Side-chain swaps in a minibinder against a DUF427 domain-containing protein

An exposed β-strand poses a chemical problem in two parts: a partner has to satisfy its backbone amides and carbonyls while also fitting the mixed polar and greasy surface around them. Here the strand belongs to a DUF427 domain-containing protein from Rhodospirillales, and the partner is a 64-residue minibinder.

Target sequence: MPTAIWKKAILAESKIIAHVEGNAYFPLKTVNSKFVRANPSLHKTFCHWKGFASYFDVIVGKDINIGAAWEYKKPYKEAYIIKNHIAFWNGVEIIDAPSGRGLVEGTPSEKFCKSGWESLCWLIRHSENDTLDHNDLLEHTGLTKDQFDEAWNIPDVARYAKRYRWRIQSRTPLLLKRCKGKPINPR

Starting binder: MSATANIFLDLEKQLITIEYDGRRKEFRQKDVEEIEPDDEEAVIRLRVKNKGGRSELVVLSFKP

The predicted pose of the binder on its target:
Amino acid sequence: MPTAIWKKAILAESKIIAHVEGNAYFPLKTVNSKFVRANPSLHKTFCHWKGFASYFDVIVGKDINIGAAWEYKKPYKEAYIIKNHIAFWNGVEIIDAPSGRGLVEGTPSEKFCKSGWESLCWLIRHSENDTLDHNDLLEHTGLTKDQFDEAWNIPDVARYAKRYRWRIQSRTPLLLKRCKGKPINPR
Amino acid sequence: MSATANIFLDLEKQLITIEYDGRRKEFRQKDVEEIEPDDEEAVIRLRVKNKGGRSELVVLSFKP
């Protein structure tokens, strides 16, 4: 049975594993919450097609493996198969699972969010929605309100929005609305 | 005697492949609206768009 182990403790055990980019994702319901604890003080990381990763600590007795697991709470459409799933790194051993199918060691993304600006630009380019409001933008980017307000004041945001057929319906509260016409398709 | 299932996303081909109980089922990624594994019942439930654009429930069982 597929199992995640650290310091001889079983962190998760599941008959069903999702495999994305060589990482084994366990259903959240299979996690032993005794050993795996959400750490909201850790910065989220951003993947351009999966969304924002939230991190967990792995705790076995007095041993702590900080940020050793991650979850995409609000995965983008392409990554829905890992919704409500958790993956492990940083010395956590995965046993009894298929391997060699593009395993990626280390952090879930070297493409993590480098700034609020980059996250906002990405969302503007790739959203399939007809509207984006302040809450949508905060939720999908993982920015604080202050980080969002700073990123939004960058002069190029309006140019990005216009290029991808958004118009600013309101600034306070912020509301973007898709212009009429065909969806933008970069292909 | 441990029955297992593995769900693979091939992002390049945009395919979801489920391997279970010596069987294989493939879905186009764009057609899969929801996927819910149930370890306790040894099933995977999917909501999948059919040819007519309607959603269907697909249940894959691998109970021994």

All structures and changes in binding described here come from computation, not measurement.

At the start, binder A5, I7 and L9, in the first strand, make backbone hydrogen bonds with target K15, I17 and H19. Binder I7, P37, I44 and F62 gather around target I16, while binder L9 and L11 rest on target W49. Each round makes one or more swaps in the parent, the best design so far, and is judged against it.

Round 1 makes A5Q+N6Q+D38P, and the result is expected to be a much weaker binder. In the parent, binder A5 pairs with the backbone of target K15 and I17, binder N6 hydrogen-bonds to target H19 and lies against P98, and binder D38, in the fourth strand, grazes target I16. The variant cannot be placed on the target with confidence. Longer side chains may crowd the pairing, or proline may distort its strand, but the swaps cannot be separated. The parent stays.

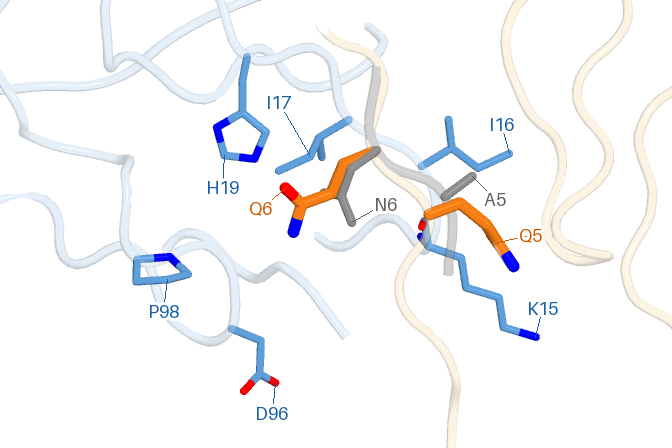
The A5Q and N6Q swaps near target K15, I17, H19 and P98, with old side chains in gray, new ones in orange and target residues in blue. In every panel, a dashed line is a polar contact in that particular model; only those that persist from model to model count as bonds in the text.

Round 2 tries L9Y+L11I+F62R, which is expected to be a weaker binder and is set aside. Binder Y9 keeps the backbone bond to target H19 and the contacts with W49 and I81, but loses V20. In the following loop, binder I11 touches target E78 as well as W49. Binder R62, also in a loop, keeps target K15 but leaves I16, and the bond to target E78 from binder Q29 gives way to one from Q14. Poorer cover of the nonpolar target residues is a plausible cause, though no single swap can be blamed.

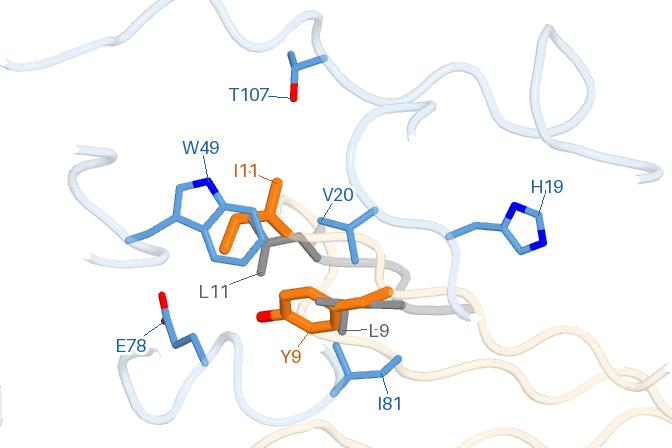
The L9Y and L11I swaps, shown with target H19, V20, W49, E78 and I81.

In round 3, N6S is likewise expected to be a weaker binder. Serine still hydrogen-bonds to target H19, but no longer lies against that residue or P98. This suggests that the position needs some bulk as well as a polar group, and asparagine is retained.

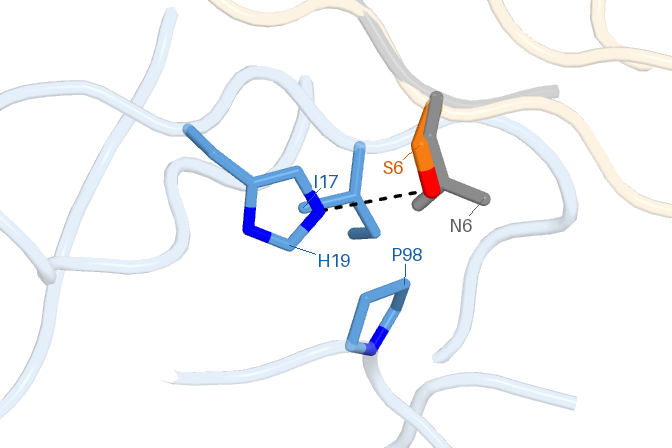
The N6S swap beside target I17, H19 and P98.

Round 4 tests F62Y, and a weaker binder is again expected. Phenylalanine sits against target K15 and I16, whereas tyrosine only brushes them. Binder A5 gains contact with target I16, but binder D39 loses its hydrogen bond to target S14. The added hydroxyl may keep the ring from settling on these aliphatic side chains. The parent is unchanged.

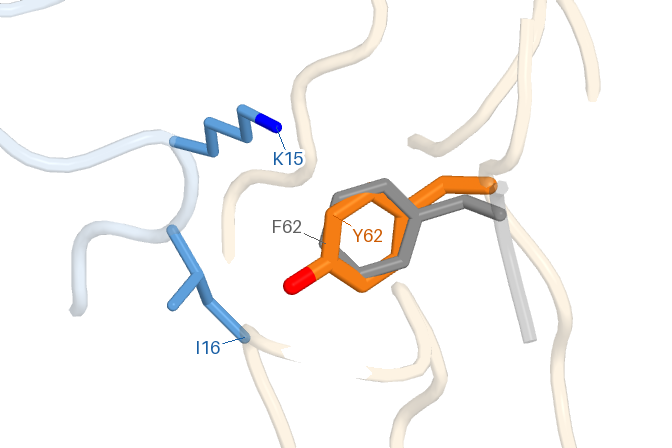
The F62Y swap next to target K15 and I16.

Round 5 introduces D39N, which is expected to be a much stronger binder and becomes the parent. In this binder loop, aspartate hydrogen-bonds to target S14 and the backbone of K15, and leans on K15. Asparagine keeps those bonds and, in place of the packing, adds a bond from its own backbone to target K15. Binder L11 also gains contact with target E21. A neutral amide can donate as well as accept hydrogen bonds and is easier to strip of water than a carboxylate, which may explain the gain.

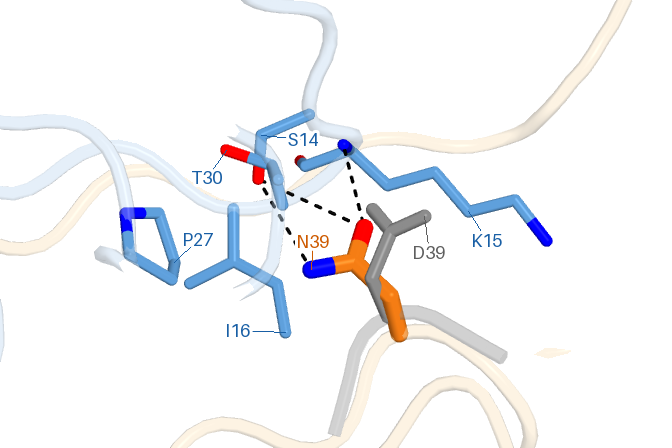
The D39N swap among target S14, K15, I16, P27 and T30.

Round 6 combines F8Y+L11H+K51A, expected to be neither a stronger nor a weaker binder, and none of the swaps is kept. In the first strand, binder F8 now touches target H19 and R101, while Y8 touches only H19. Binder H11 stays on target W49 and trades E21 for E78, which binder Q29 also now rests against. Loop position 51 has no lasting target contact as lysine or alanine. Small effects could be cancelling.

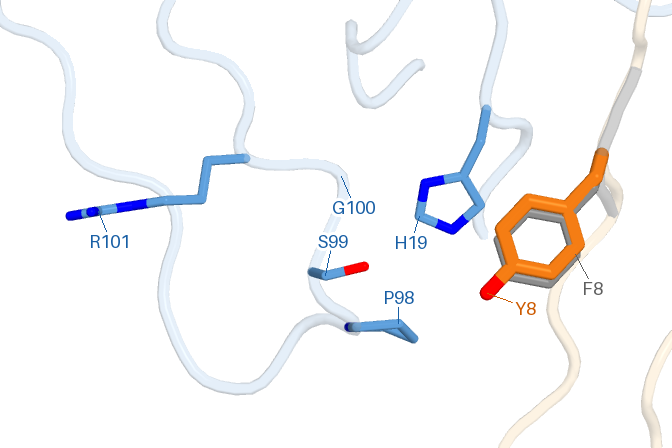
The F8Y swap with target H19, P98 and R101.

Round 7 takes F8Y alone, and it too is expected to be a comparable binder. This time tyrosine touches target H19 and R101, just as phenylalanine does. The ring appears to supply the contact, with no benefit from the hydroxyl, and the parent stands.

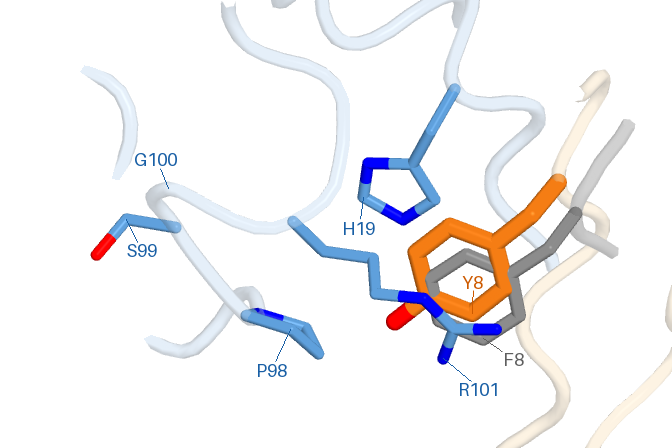
The F8Y swap near target H19 and the stretch from P98 to R101.

In round 8, Q29N is expected to be a stronger binder, and it is carried forward. Both amides hydrogen-bond from a binder loop to the backbone of target E78. With asparagine, the backbone of neighbouring binder K30 also bonds to target K77, and the distant binder N39 settles against target S14. Being one methylene shorter, the side chain may draw its loop closer to the target.

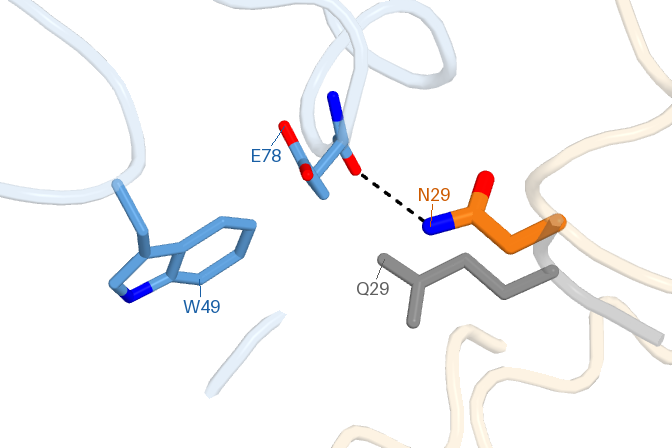
The Q29N swap, shown with target W49 and E78.

Round 9 makes L11H, with an equally strong binder expected. Leucine touches target E21 and W49; histidine keeps W49, gives up E21 and hydrogen-bonds to E78. Elsewhere, binder T4 gains target P2 and binder N39 loses its packing on target S14. The new bond may only repay the cost of taking polar groups out of water. Leucine stays.

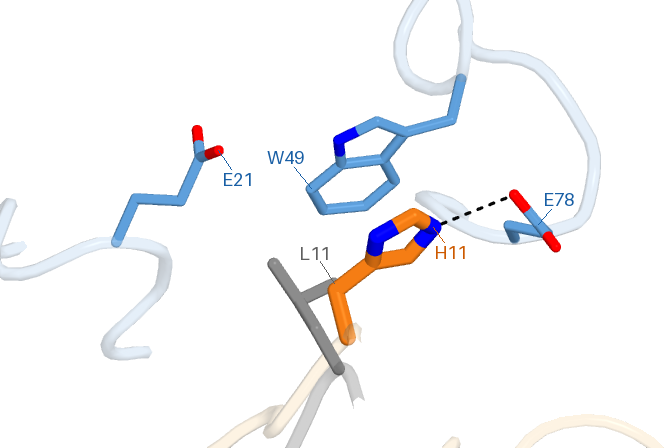
The L11H swap among target E21, W49 and E78.

Round 10 brings A3P+F8W+V43A, which is expected to be a stronger binder and becomes the parent with all three swaps. Binder F8 touches only target H19 in the outgoing parent, while W8 spans H19, P98 and R101. Binder loop position 3 only skims target K15, and position 43, in the fifth strand, only skims target I16, both before and after. The broad indole is an appealing explanation, since proline and arginine both stack well on aromatic rings, but it is not tested alone and the other swaps could contribute.

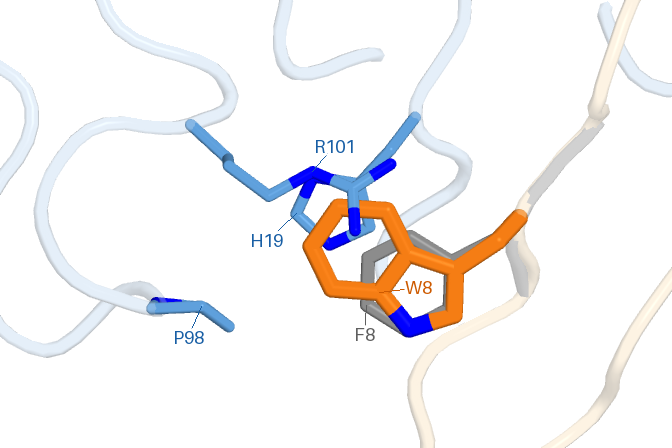
The F8W swap beside target H19, P98 and R101.

Round 11 tries N6H, expected to be about as strong a binder as the parent, and it is not adopted. Histidine keeps the hydrogen bond and packing with target H19 but loses P98. Binder W8 also slips from target R101, and binder N39 packs less on target S14. Taken with the serine result, this suggests that lying against target H19 matters more here than reaching P98.

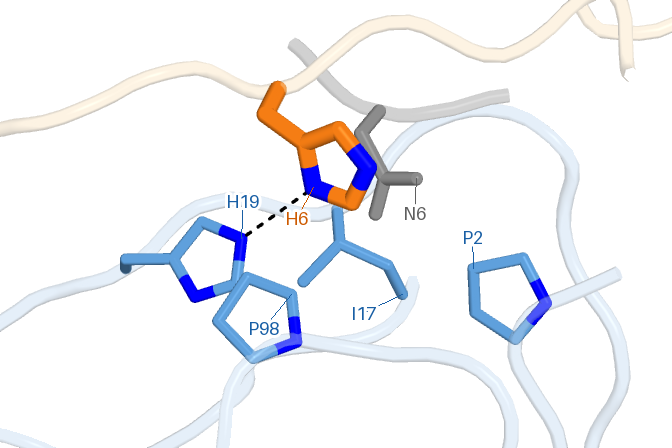
The N6H swap with target P2, I17, H19 and P98.

For A5I, in round 12, the expectation is a weaker binder. Isoleucine preserves alanine's backbone bonds to target K15 and I17 and adds side-chain contact with K15 and I16. However, binder T4 and F62 both lose target K15, and binder W8 loses R101; T4 gains target P2 and binder N39 gains target I16. The branched side chain seems to win its contacts by displacing its neighbours, and alanine remains.

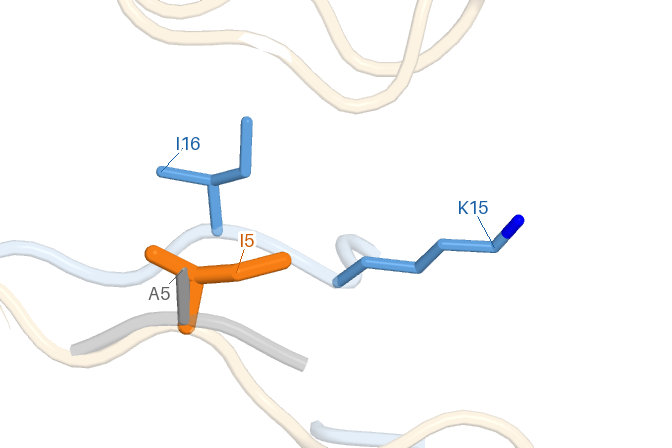
The A5I swap against target K15 and I16.

Round 13 applies L11H to the present parent, and the variant is once more expected to be a comparable binder. Histidine again stays on target W49 and exchanges contact with E21 for a hydrogen bond to E78, while binder W8 loses target R101. The trade appears even in this background too, so the parent is kept.

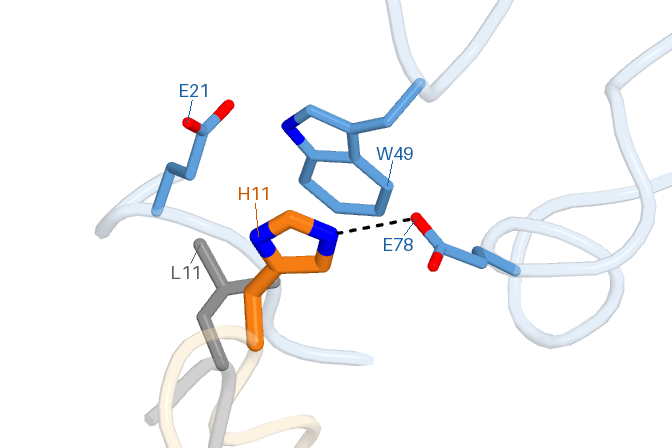
The L11H swap, shown with target E21, W49 and E78.

In round 14, N39Y is expected to be a much weaker binder and is discarded. The hydrogen bonds from asparagine to target S14 and K15 vanish, and tyrosine lies on target I16, P27 and K29 instead. Binder T4 and L11 pick up target P2 and V20, but binder I7 loses target I81, L9 loses W49, and K30 loses its bond to K77. The large ring probably shifts the whole binder, besides removing a polar anchor.

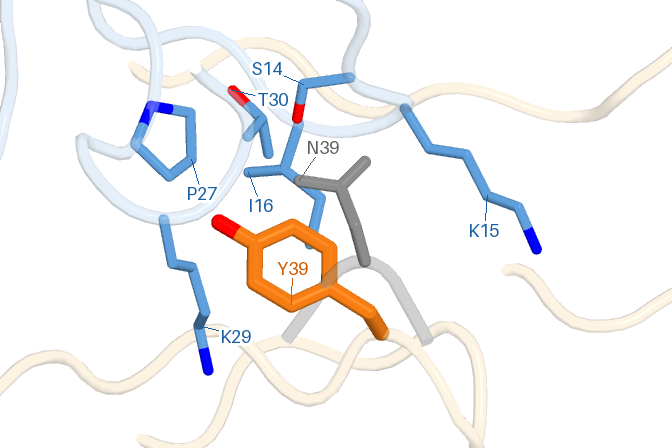
The N39Y swap among target S14, K15, I16, P27 and K29.

Round 15 tests I44V, expected to be a binder of much the same strength. From the fifth strand, valine reaches target I16 as isoleucine does, although binder N39 loses its packing on target S14. The extra carbon appears dispensable, but removing it offers no gain and the parent stays.

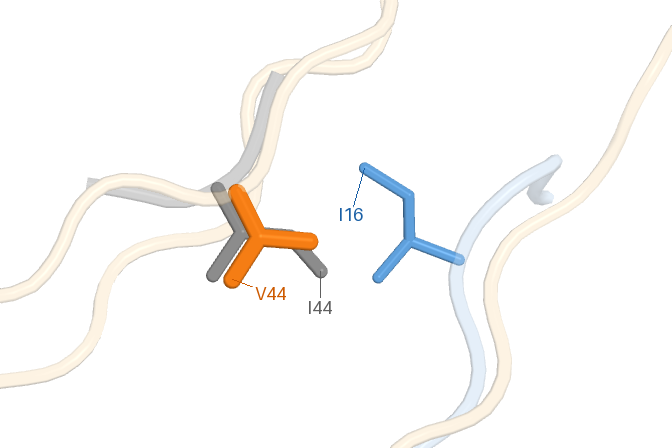
The I44V swap next to target I16.

Round 16 makes I16R, in the binder's second strand, and a much weaker binder is expected. The isoleucine only grazes target I81, whereas arginine lies against it and hydrogen-bonds to the backbone of target E78. Meanwhile, binder N29 loses its own bond to that backbone, binder K30 loses target K77, and binder I7 loses target I16. Arginine seems to displace the loop anchor, and its charge may sit poorly near nonpolar side chains. The swap is dropped.

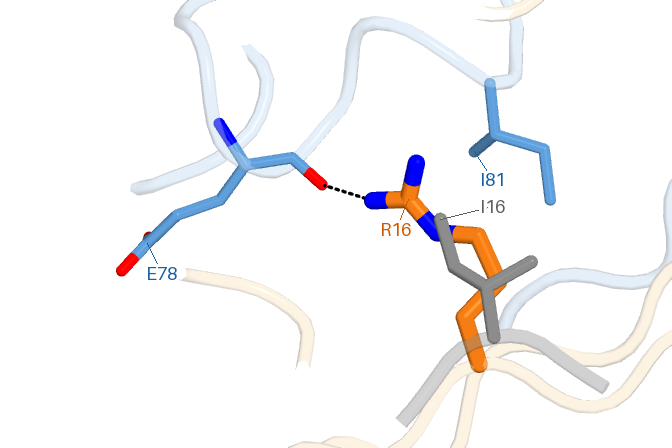
The binder's I16R swap with target E78 and I81.

In round 17, I44F is expected to be a much weaker binder and is also rejected. Phenylalanine still touches target I16, but binder I7 no longer does, while binder T4 gains target P2. Since valine is tolerated here, the likely trouble is excess bulk that pushes the cluster around target I16 apart.

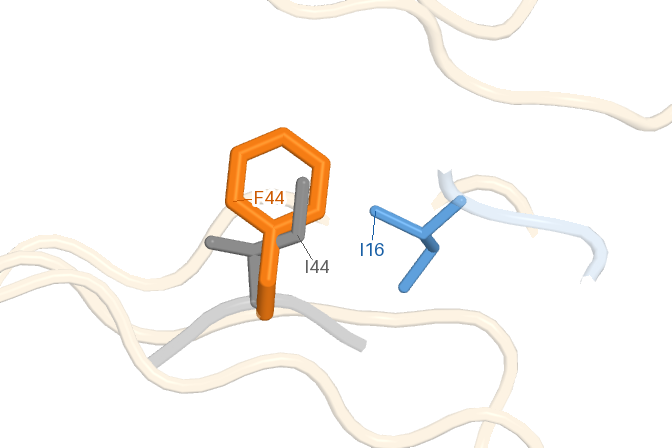
The I44F swap against target I16.

The best design overall is the parent from round 10, carrying A3P+F8W+Q29N+D39N+V43A. It has a confidently modelled interface and is expected to be a much stronger binder than the starting design.

Final binder: MSPTANIWLDLEKQLITIEYDGRRKEFRNKDVEEIEPDNEEAAIRLRVKNKGGRSELVVLSFKP

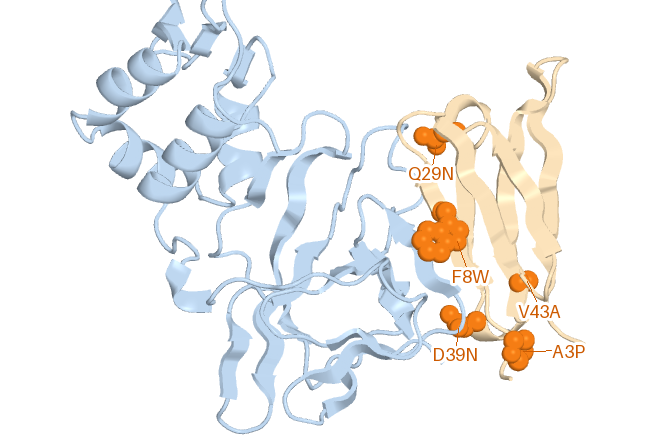
The final complex, with the target in pale blue, the binder in pale orange and the side chains that differ from the start as orange spheres.

For this target, the predictions favor a strand that pairs with target K15, I17 and H19 through binder positions 5, 7 and 9, flanked by short, neutral amides in loops. Binder N39, bonding to target S14 and K15, gives the largest predicted gain, and binder N29 holds the backbone of target E78. Around target I16, they favor closely fitted nonpolar side chains: alanine at binder position 5, isoleucine or valine at 44 and phenylalanine at 62, alongside I7 and P37, which are never varied.

Over target H19, the predictions favor asparagine or histidine at binder position 6 and an aromatic ring at 8, with tryptophan covering the most surface. Binder L9 lies on target V20, W49 and I81, while position 11 accepts leucine or histidine against W49. They disfavor extra bulk at binder positions 5 and 44, aspartate or tyrosine at 39, serine at 6, tyrosine at 62 and arginine at 16. In these models, a new contact is a poor bargain when it dislodges the neighbours that already hold the target.